The target is an archaeal AAA family ATPase: MMQKLIIITGTPGTGKSTLARALVKKYKFERIDLHHHYQQLSLGYNQHKQCYEIDRTKLLQLVEQKMKIAKVPLVLDSHISHLLPKKLVKICIVLTCSNLKMLEKRLKKRKYTNTKIRENLDAEIFQVCLMEAKEQSHKIIVFDTAKQSISSILHKFSKSL

The starting binder is a nanobody of 120 residues: QVQLVESGGGLVQAGGSLRLSCAASGSKQKIRTMGWYRQAPGKQRELVAAIRKSEGIDYGDFVKGRFTISRGNAKNTVYLQMNSLSVEDTAVYYCAAFRTRDTVPPDPYWGQGTQVTVSS

Backbone model:
Amino acid sequence: MMQKLIIITGTPGTGKSTLARALVKKYKFERIDLHHHYQQLSLGYNQHKQCYEIDRTKLLQLVEQKMKIAKVPLVLDSHISHLLPKKLVKICIVLTCSNLKMLEKRLKKRKYTNTKIRENLDAEIFQVCLMEAKEQSHKIIVFDTAKQSISSILHKFSKSL
Amino acid sequence: QVQLVESGGGLVQAGGSLRLSCAASGSKQKIRTMGWYRQAPGKQRELVAAIRKSEGIDYGDFVKGRFTISRGNAKNTVYLQMNSLSVEDTAVYYCAAFRTRDTVPPDPYWGQGTQVTVSS
Repeated sequence: MMQKLIIITGTPGTGKSTLARALVKKYKFERIDLHHHYQQLSLGYNQHKQCYEIDRTKLLQLVEQKMKIAKVPLVLDSHISHLLPKKLVKICIVLTCSNLKMLEKRLKKRKYTNTKIRENLDAEIFQVCLMEAKEQSHKIIVFDTAKQSISSILHKFSKSL
Repeated sequence: QVQLVESGGGLVQAGGSLRLSCAASGSKQKIRTMGWYRQAPGKQRELVAAIRKSEGIDYGDFVKGRFTISRGNAKNTVYLQMNSLSVEDTAVYYCAAFRTRDTVPPDPYWGQGTQVTVSS
């Protein structure tokens, strides 16, 4: 009787962690933040991309372990959370940011290199997270954080429960 | 790695049609999505149409009904049929390809772009 995840995906800087924390506060969900796990999940460091390459098998194992021991519903926020199998996921929230200048400012605050900022802006232009979530056949809800606040998104999401 | 060759841009009168084509060559393994993106002067680049390896199709909100993306017989060529063109469609149109990823960030490829100019 394993309860399915709520996942939040989107390009870095679209507001995933803010929404995840708001869901935890409102519904008393438990949050899985993959940023704390990336080094243990990685296949190695990619010098060209200036990032760790993620082992999808290790990601799946980590998530399944947390689901087995969870006593409350889980929220997983990551720009790769949608790569999980559909069977584990109750709903996939995709956060976008249609204002690329706003997104660029947020990414600069993370002290990313110009190359990494450009790559993430391209990923947002491509709508990579949304397209990949569709390929996984997730049940998807999309919110644009350039056009609405996290508070407004939380309210709208409550109606979809 | 992946080379994208675009063709079919040019000058067209409002209400007219254009057909863009894009062929991918080189290290084409794991190409999952090909599509078209556009950028008008002073505007940010935006999705026009994309077709996934699974044949799923996505259109930008502004494009629905007027443009059609399709895949060529060789599957590494995509076409964009653009009908009922208006001045607001004037932009540089870029072919793009996106490979399947096991890692982050994603690995996209862009063409050089082709100019589409719609005169009133």

The site combines a hydrophobic stretch of the target (Ile125, Phe126, Val128, Met131) with charged residues, including Glu132, Lys134 and Glu135. The binder's framework covers Ile125 and Phe126, its CDR2 loop meets the helix bearing Met131, and its CDR3 loop reaches target Lys49, Glu53 and Ile80. Numbering is sequential along each chain and follows no antibody scheme.

All structures and binding effects here are computed predictions, with no experiment behind them. Each design is made from, and compared with, the best so far, called the template.

Design 1: what do T103L and P108K do to the starting binder? In CDR3, Thr103 rests against target Glu53, and Pro108 against target Phe126.

Result: The pair is predicted to be highly advantageous, and both edits enter the template. Leu103 nestles among target Ile54, Arg56, Leu59, Ile80 and Leu83. Lys108 lies along target Asp122, Ala123 and Phe126 and forms a salt bridge with Glu119, though it approaches the like-charged Lys49. Covering a hydrophobic patch and adding a charge pair probably both help, but their shares cannot be separated.

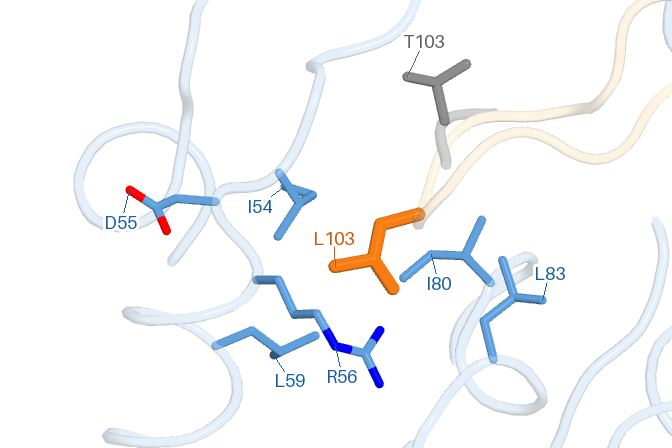
T103L, with the old side chain (gray) laid onto the pose of the new (orange), among target residues (blue) including Ile54, Leu59, Ile80 and Leu83. Throughout, dashed lines are the polar contacts of just the one model drawn; only those that persist from model to model count as bonds in the text.

Design 2: how do F98Y and P106N fare? In CDR3, Phe98 touches target Phe126, Val128, Met131 and Glu132, while Pro106 touches target Val128 and makes a backbone hydrogen bond to Lys49.

Result: This design scores below the template. Tyr98 keeps only target Phe126 and Val128, and Asn106 trades the proline's contacts for a hydrogen bond to target Glu132. The added polarity may not repay the lost packing.

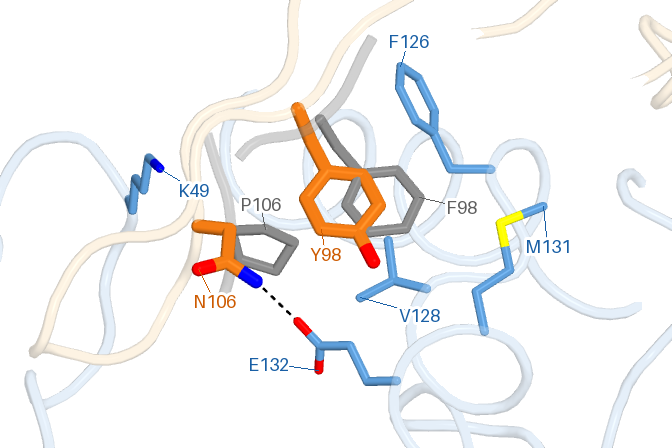
F98Y and P106N beside target Lys49, Phe126, Val128, Met131 and Glu132.

Design 3: what follows from D58L with P106Q? Asp58, in CDR2, forms a salt bridge with target Lys134, and Pro106 contacts target Lys49 and Val128.

Result: The pair is predicted to be severely damaging. The binder cannot be placed reliably, so its new contacts are unknown. Losing the charge pair or the proline's rigidity could be responsible.

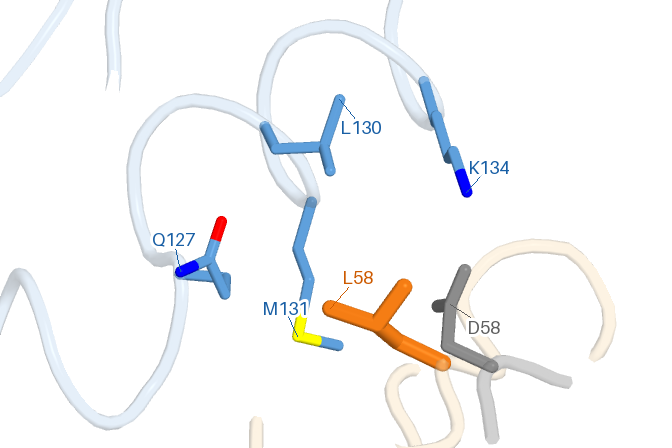
D58L near target Gln127, Leu130, Met131 and Lys134.

Design 4: what does V104L do? Val104, in CDR3, lies against target Glu53.

Result: It scores far below the template. Leu104 still touches target Glu53, while binder Leu103 loses target Leu59. So small a change in contacts does not explain the drop.

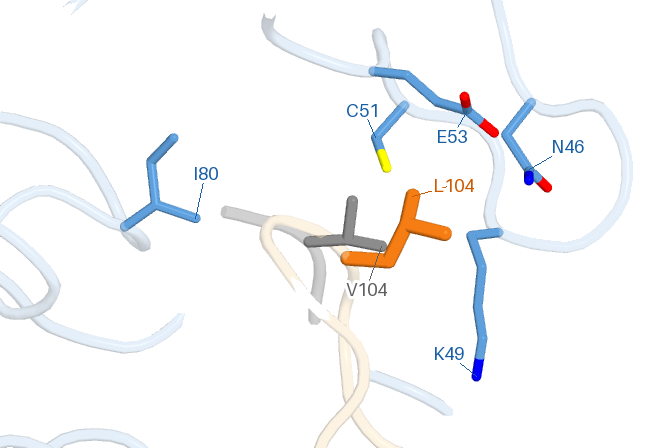
V104L among target Asn46, Lys49, Cys51, Glu53 and Ile80.

Design 5: how does the binder respond to R52Y and L103N? Arg52, in CDR2, lies along target Met131 and Lys134 and forms a salt bridge with Glu135. Leu103 occupies the patch around target Ile54 and Ile80.

Result: Together they are predicted to be very damaging. Tyr52 keeps target Met131 and Lys134 but loses Glu135. Asn103 gains a backbone hydrogen bond with target Ile54 but leaves Arg56, Leu59, Ile80 and Leu83. Either loss could account for the outcome.

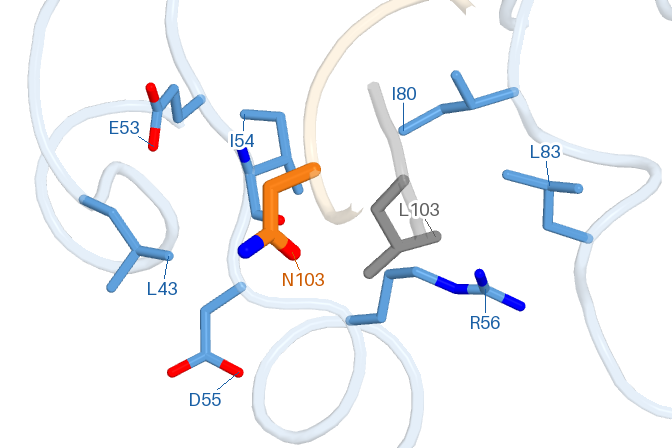
L103N with target Leu43, Glu53, Ile54, Ile80 and Leu83.

Design 6: what is the effect of S54Y? Ser54, in CDR2, hydrogen-bonds to target Glu135 through both backbone and side chain.

Result: The design falls far below the template, and no dependable binding pose emerges. Tyrosine keeps a hydroxyl but is probably too large to reproduce serine's close bonding.

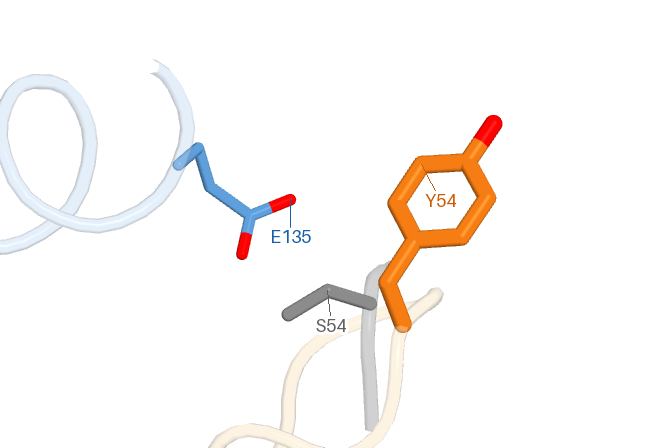
S54Y laid onto the template's pose beside target Glu135.

Design 7: where do A50V and S54G leave the binder? Ala50, in CDR2, touches target Met131, and Ser54 bonds to target Glu135.

Result: It scores far below the template. The pose shifts, Val50 meets target Phe126, and Gly54 has no lasting partner. Framework residues Tyr37 and Gln44 lose hydrogen bonds to the target's backbone. Extra bulk at 50, the missing hydroxyl at 54, or both may unseat the binder.

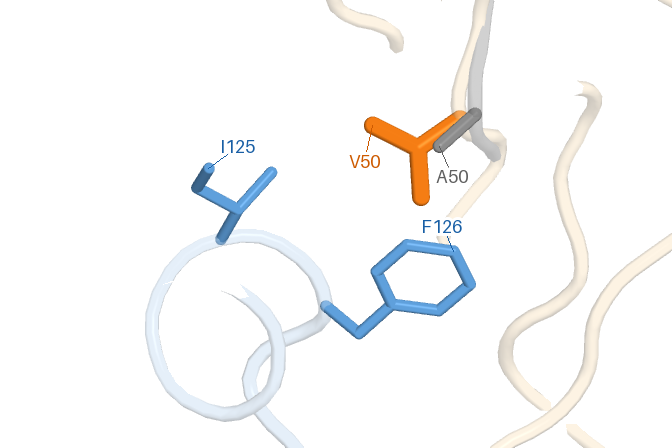
A50V near target Ile125 and Phe126, with the old binder laid onto the new pose.

Design 8: what happens with A50E alone? The methyl group of Ala50 sits against target Met131.

Result: The edit is predicted to be severely damaging, and the binder's placement becomes uncertain. A longer, charged side chain probably fits poorly against this hydrophobic surface.

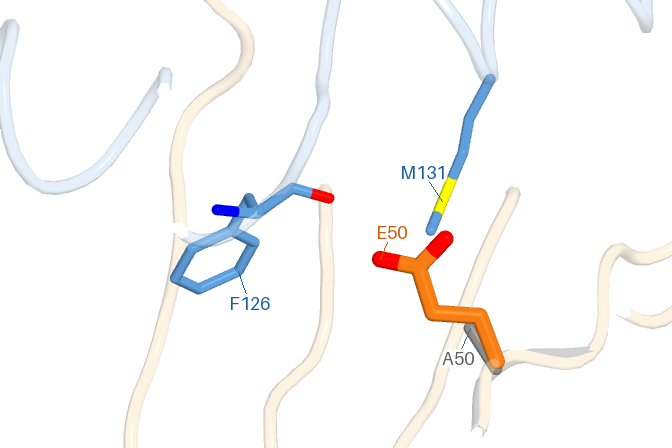
A50E laid onto the template's pose near target Phe126 and Met131.

Design 9: how does F98Y perform alongside P105R? Phe98 spans target Phe126, Val128, Met131 and Glu132. Pro105, in CDR3, touches target Cys51 and Lys49, with a backbone hydrogen bond to the latter.

Result: The combination scores below the template. Tyr98 hydrogen-bonds to target Glu132, and Arg105 bonds to target Glu119 and Asn120. However, binder Thr100 loses target Glu132, binder Asp102 loses target Arg56, and binder Leu103 loses target Ile54. The new polar contacts seem to come at the expense of existing ones.

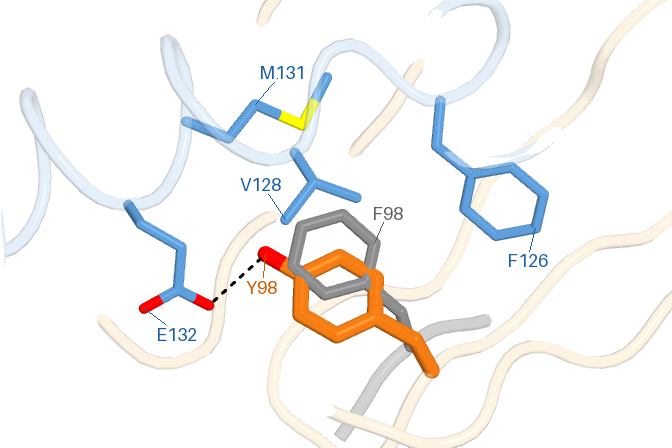
F98Y against target Phe126, Val128, Met131 and Glu132.

Design 10: what comes of V104F, which puts a ring where valine touches target Glu53?

Result: It is predicted to be damaging. Phe104 reaches a different target surface, including Pro12, His79, Val128 and Cys129, while binder Phe98 and Thr100 both lose target Glu132. Accommodating the ring may cost more than its packing returns.

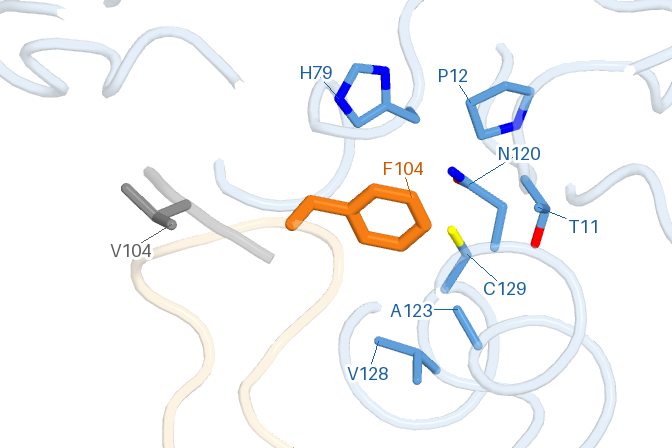
V104F near target Thr11, Pro12, His79, Ala123, Val128 and Cys129, with the old binder laid onto the new pose.

Design 11: how do A96M and Y109W compare with the template? At opposite ends of CDR3, Ala96 rests on target Phe126 and Tyr109 only grazes it.

Result: They score below it. Neither larger side chain finds a new partner, and binder Leu47 and Phe98 lose target Met131 and Glu132, respectively. The added bulk may disturb neighboring packing.

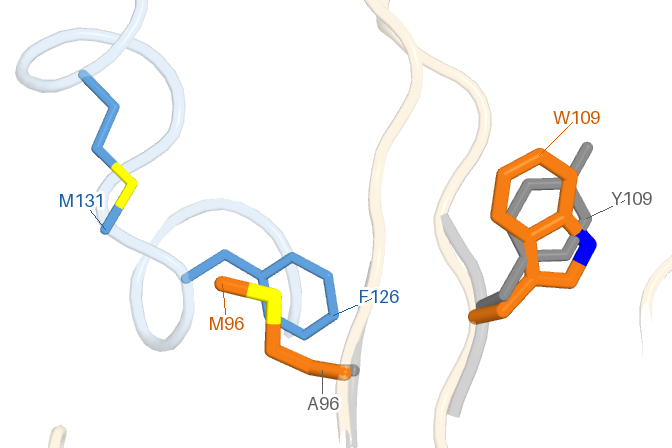
A96M and Y109W near target Phe126 and Met131.

Design 12: what about Y109V, which shrinks the residue that brushes target Phe126?

Result: The edit is predicted to be damaging. Val109 remains peripheral, and binder Thr100 replaces Phe98 in packing against target Glu132. The contacts offer little explanation, though tyrosine may support the loop's shape.

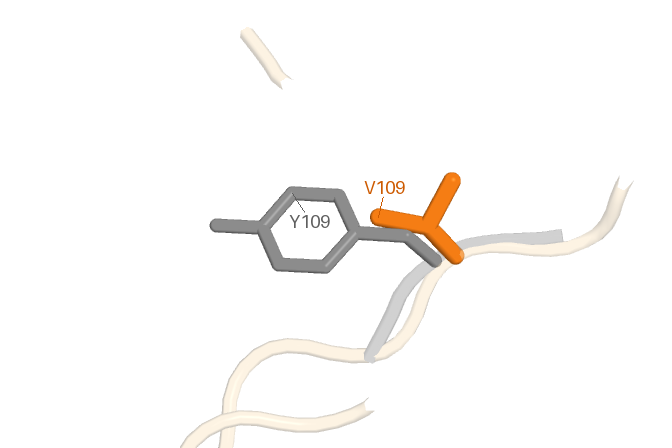
Y109V, with no target residue close enough to be drawn.

Design 13: what do R52F and P106S bring? Arg52 touches target Met131 and Lys134 and pairs with Glu135, while Pro106 contacts target Lys49 and Val128.

Result: This design scores far below the template. Phe52 touches target Met131 and Glu135 but cannot form a salt bridge. Ser106 keeps the backbone bond to target Lys49 and exchanges Val128 packing for a hydrogen bond to Glu132. Lost charge and a looser loop are both plausible causes.

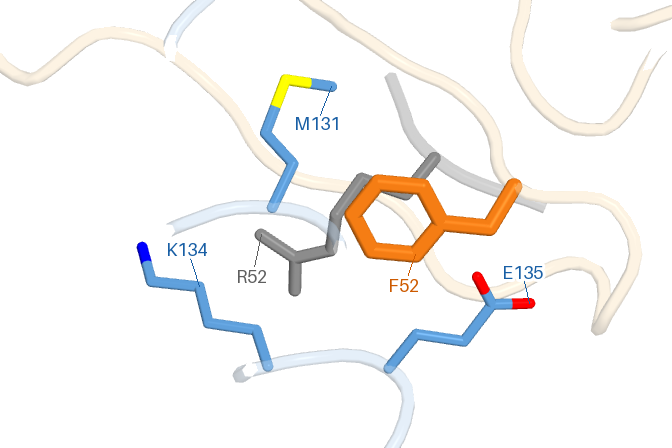
R52F beside target Met131, Lys134 and Glu135.

Design 14: how does T100R fare? Thr100, in CDR3, hydrogen-bonds to target Glu132.

Result: It scores above the template and is carried forward with T103L and P108K. Arg100 forms a salt bridge with target Glu132 and reaches Leu83, and binder Arg32 also pairs with that glutamate. A long, positive side chain appears to suit an acid beside a hydrophobic patch, enough to outweigh losses such as the bridge from binder Asp102 to target Arg56.

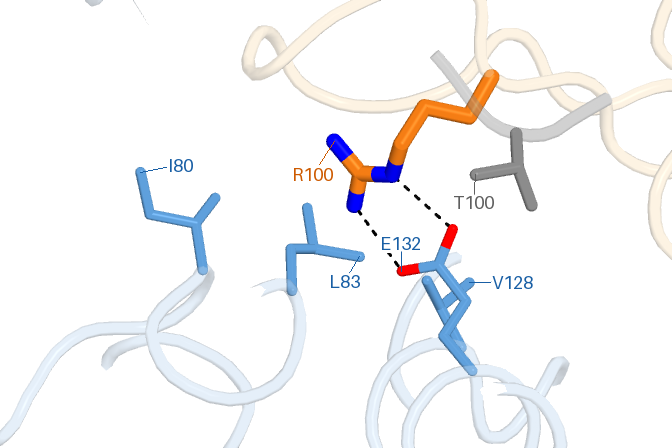
T100R with target Ile80, Leu83, Val128 and Glu132.

Design 15: what does R52Q do to the new template? Arg52 still touches target Met131 and Lys134 and pairs with Glu135.

Result: The edit is predicted to be strongly damaging. Gln52 only hydrogen-bonds to the backbone of target Met131, and binder Ser54 loses its bonds to target Glu135, although binder Arg32 picks up that glutamate. Arginine's reach and charge probably help hold CDR2 in place, despite the target's positive Lys134 nearby.

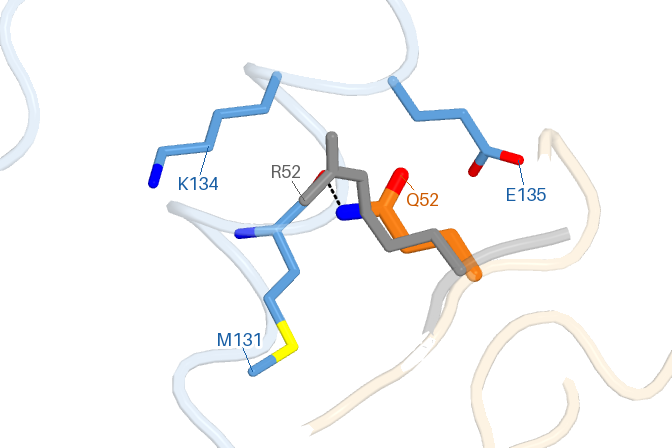
R52Q near target Met131, Lys134 and Glu135.

Design 16: what is the effect of D58L by itself? Asp58 pairs with target Lys134.

Result: The design lands far below the template. Leu58 touches target Leu130 and Met131, but the salt bridge is gone, and binder Leu47 and Arg52 lose target Met131 and Lys134, respectively. Hydrophobic contact seems a poor substitute for this charge pair.

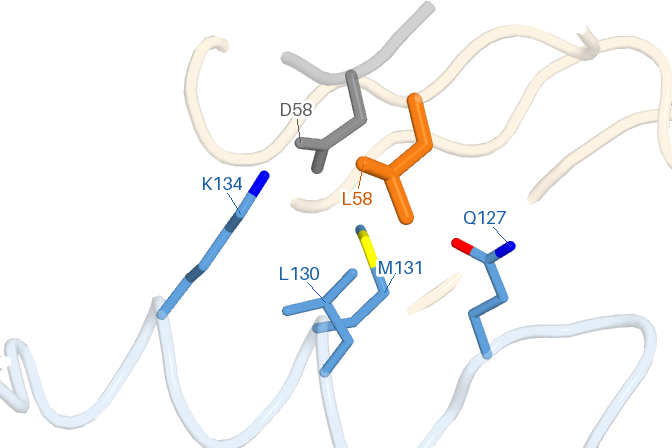
D58L beside target Gln127, Leu130, Met131 and Lys134.

Design 17: how do R52L and S54T work together? Both original residues engage target Glu135, by a salt bridge and by hydrogen bonds, respectively.

Result: The pair is predicted to be damaging. Leu52 and Thr54 touch target Glu135 without bonding to it, and binder Arg32 loses its bridge to target Glu132. A carboxylate is probably better served by polar partners than by packing alone.

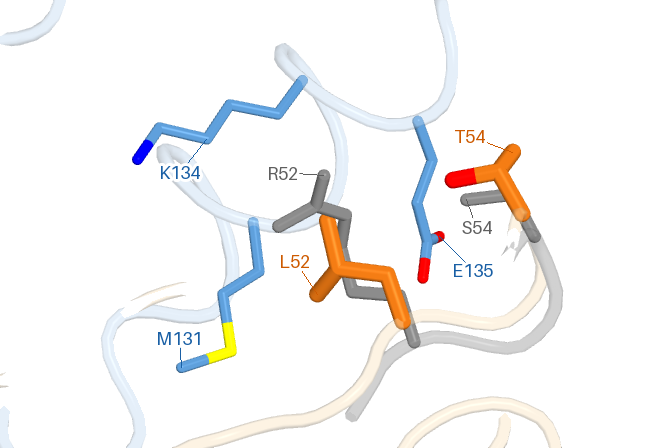
R52L and S54T with target Met131, Lys134 and Glu135.

Design 18: what does V104L do in the template carrying Arg100? Here Val104 touches target Cys51 and Glu53.

Result: It is predicted to be tolerated, scoring about level with the template, and is not carried forward. Leu104 touches target Asn46, Lys49 and Glu53. Binder Asp102 regains its bridge to target Arg56 while binder Lys108 loses its bridge to target Glu119, changes that may cancel. The contrast with design 4 suggests that this edit's effect depends on the rest of the loop.

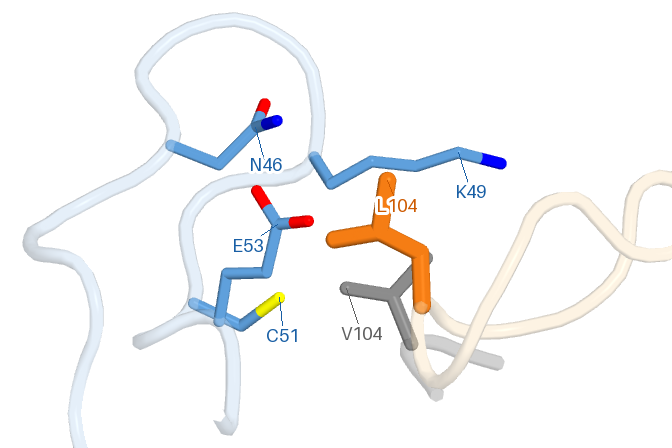
V104L among target Asn46, Lys49, Cys51 and Glu53.

The best overall is design 14, which carries T100R, T103L and P108K. It scores far above the starting binder, and its interface is predicted with confidence.

Its sequence is: QVQLVESGGGLVQAGGSLRLSCAASGSKQKIRTMGWYRQAPGKQRELVAAIRKSEGIDYGDFVKGRFTISRGNAKNTVYLQMNSLSVEDTAVYYCAAFRRRDLVPPDKYWGQGTQVTVSS

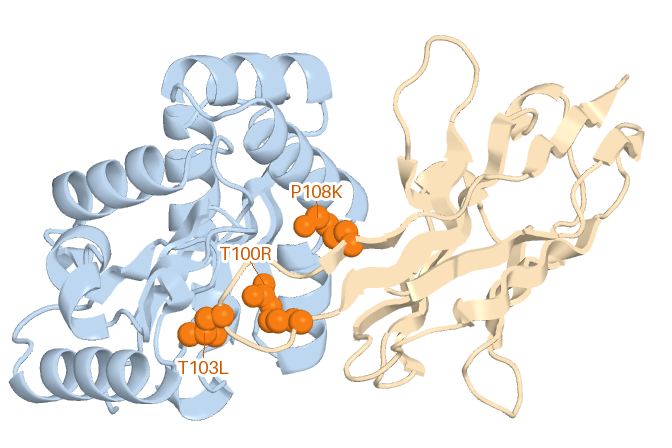
The final complex, with the target pale blue, the binder pale orange and the side chains that differ from the start as orange spheres.

Against this target, the predictions favor a binder that covers the hydrophobic center and pairs with the charges around it. Binder Tyr37, Ala96, Phe98 and Trp110 surround target Phe126, while binder Leu47 and a small Ala50 meet target Met131. In CDR3, they favor a long, positive side chain at 100 for target Glu132. They also favor a hydrophobic residue at 103 for target Ile54, Ile80 and Leu83 together with lysine at 108 for target Glu119, a benefit seen only as a pair.

In CDR2, the preferred set is arginine at 52 and a small hydrogen-bonding serine at 54, both for target Glu135, and an acid at 58 for target Lys134. The predictions disfavor trading these polar partners for packing, enlarging Ala50 or replacing Tyr109. Val104 gains nothing from the larger residues tried. Designs that alter binder Ala96, Phe98, Pro105 or Pro106 also score lower, though none of those edits is tested alone. New contacts are a poor guide unless they are weighed against the ones they displace.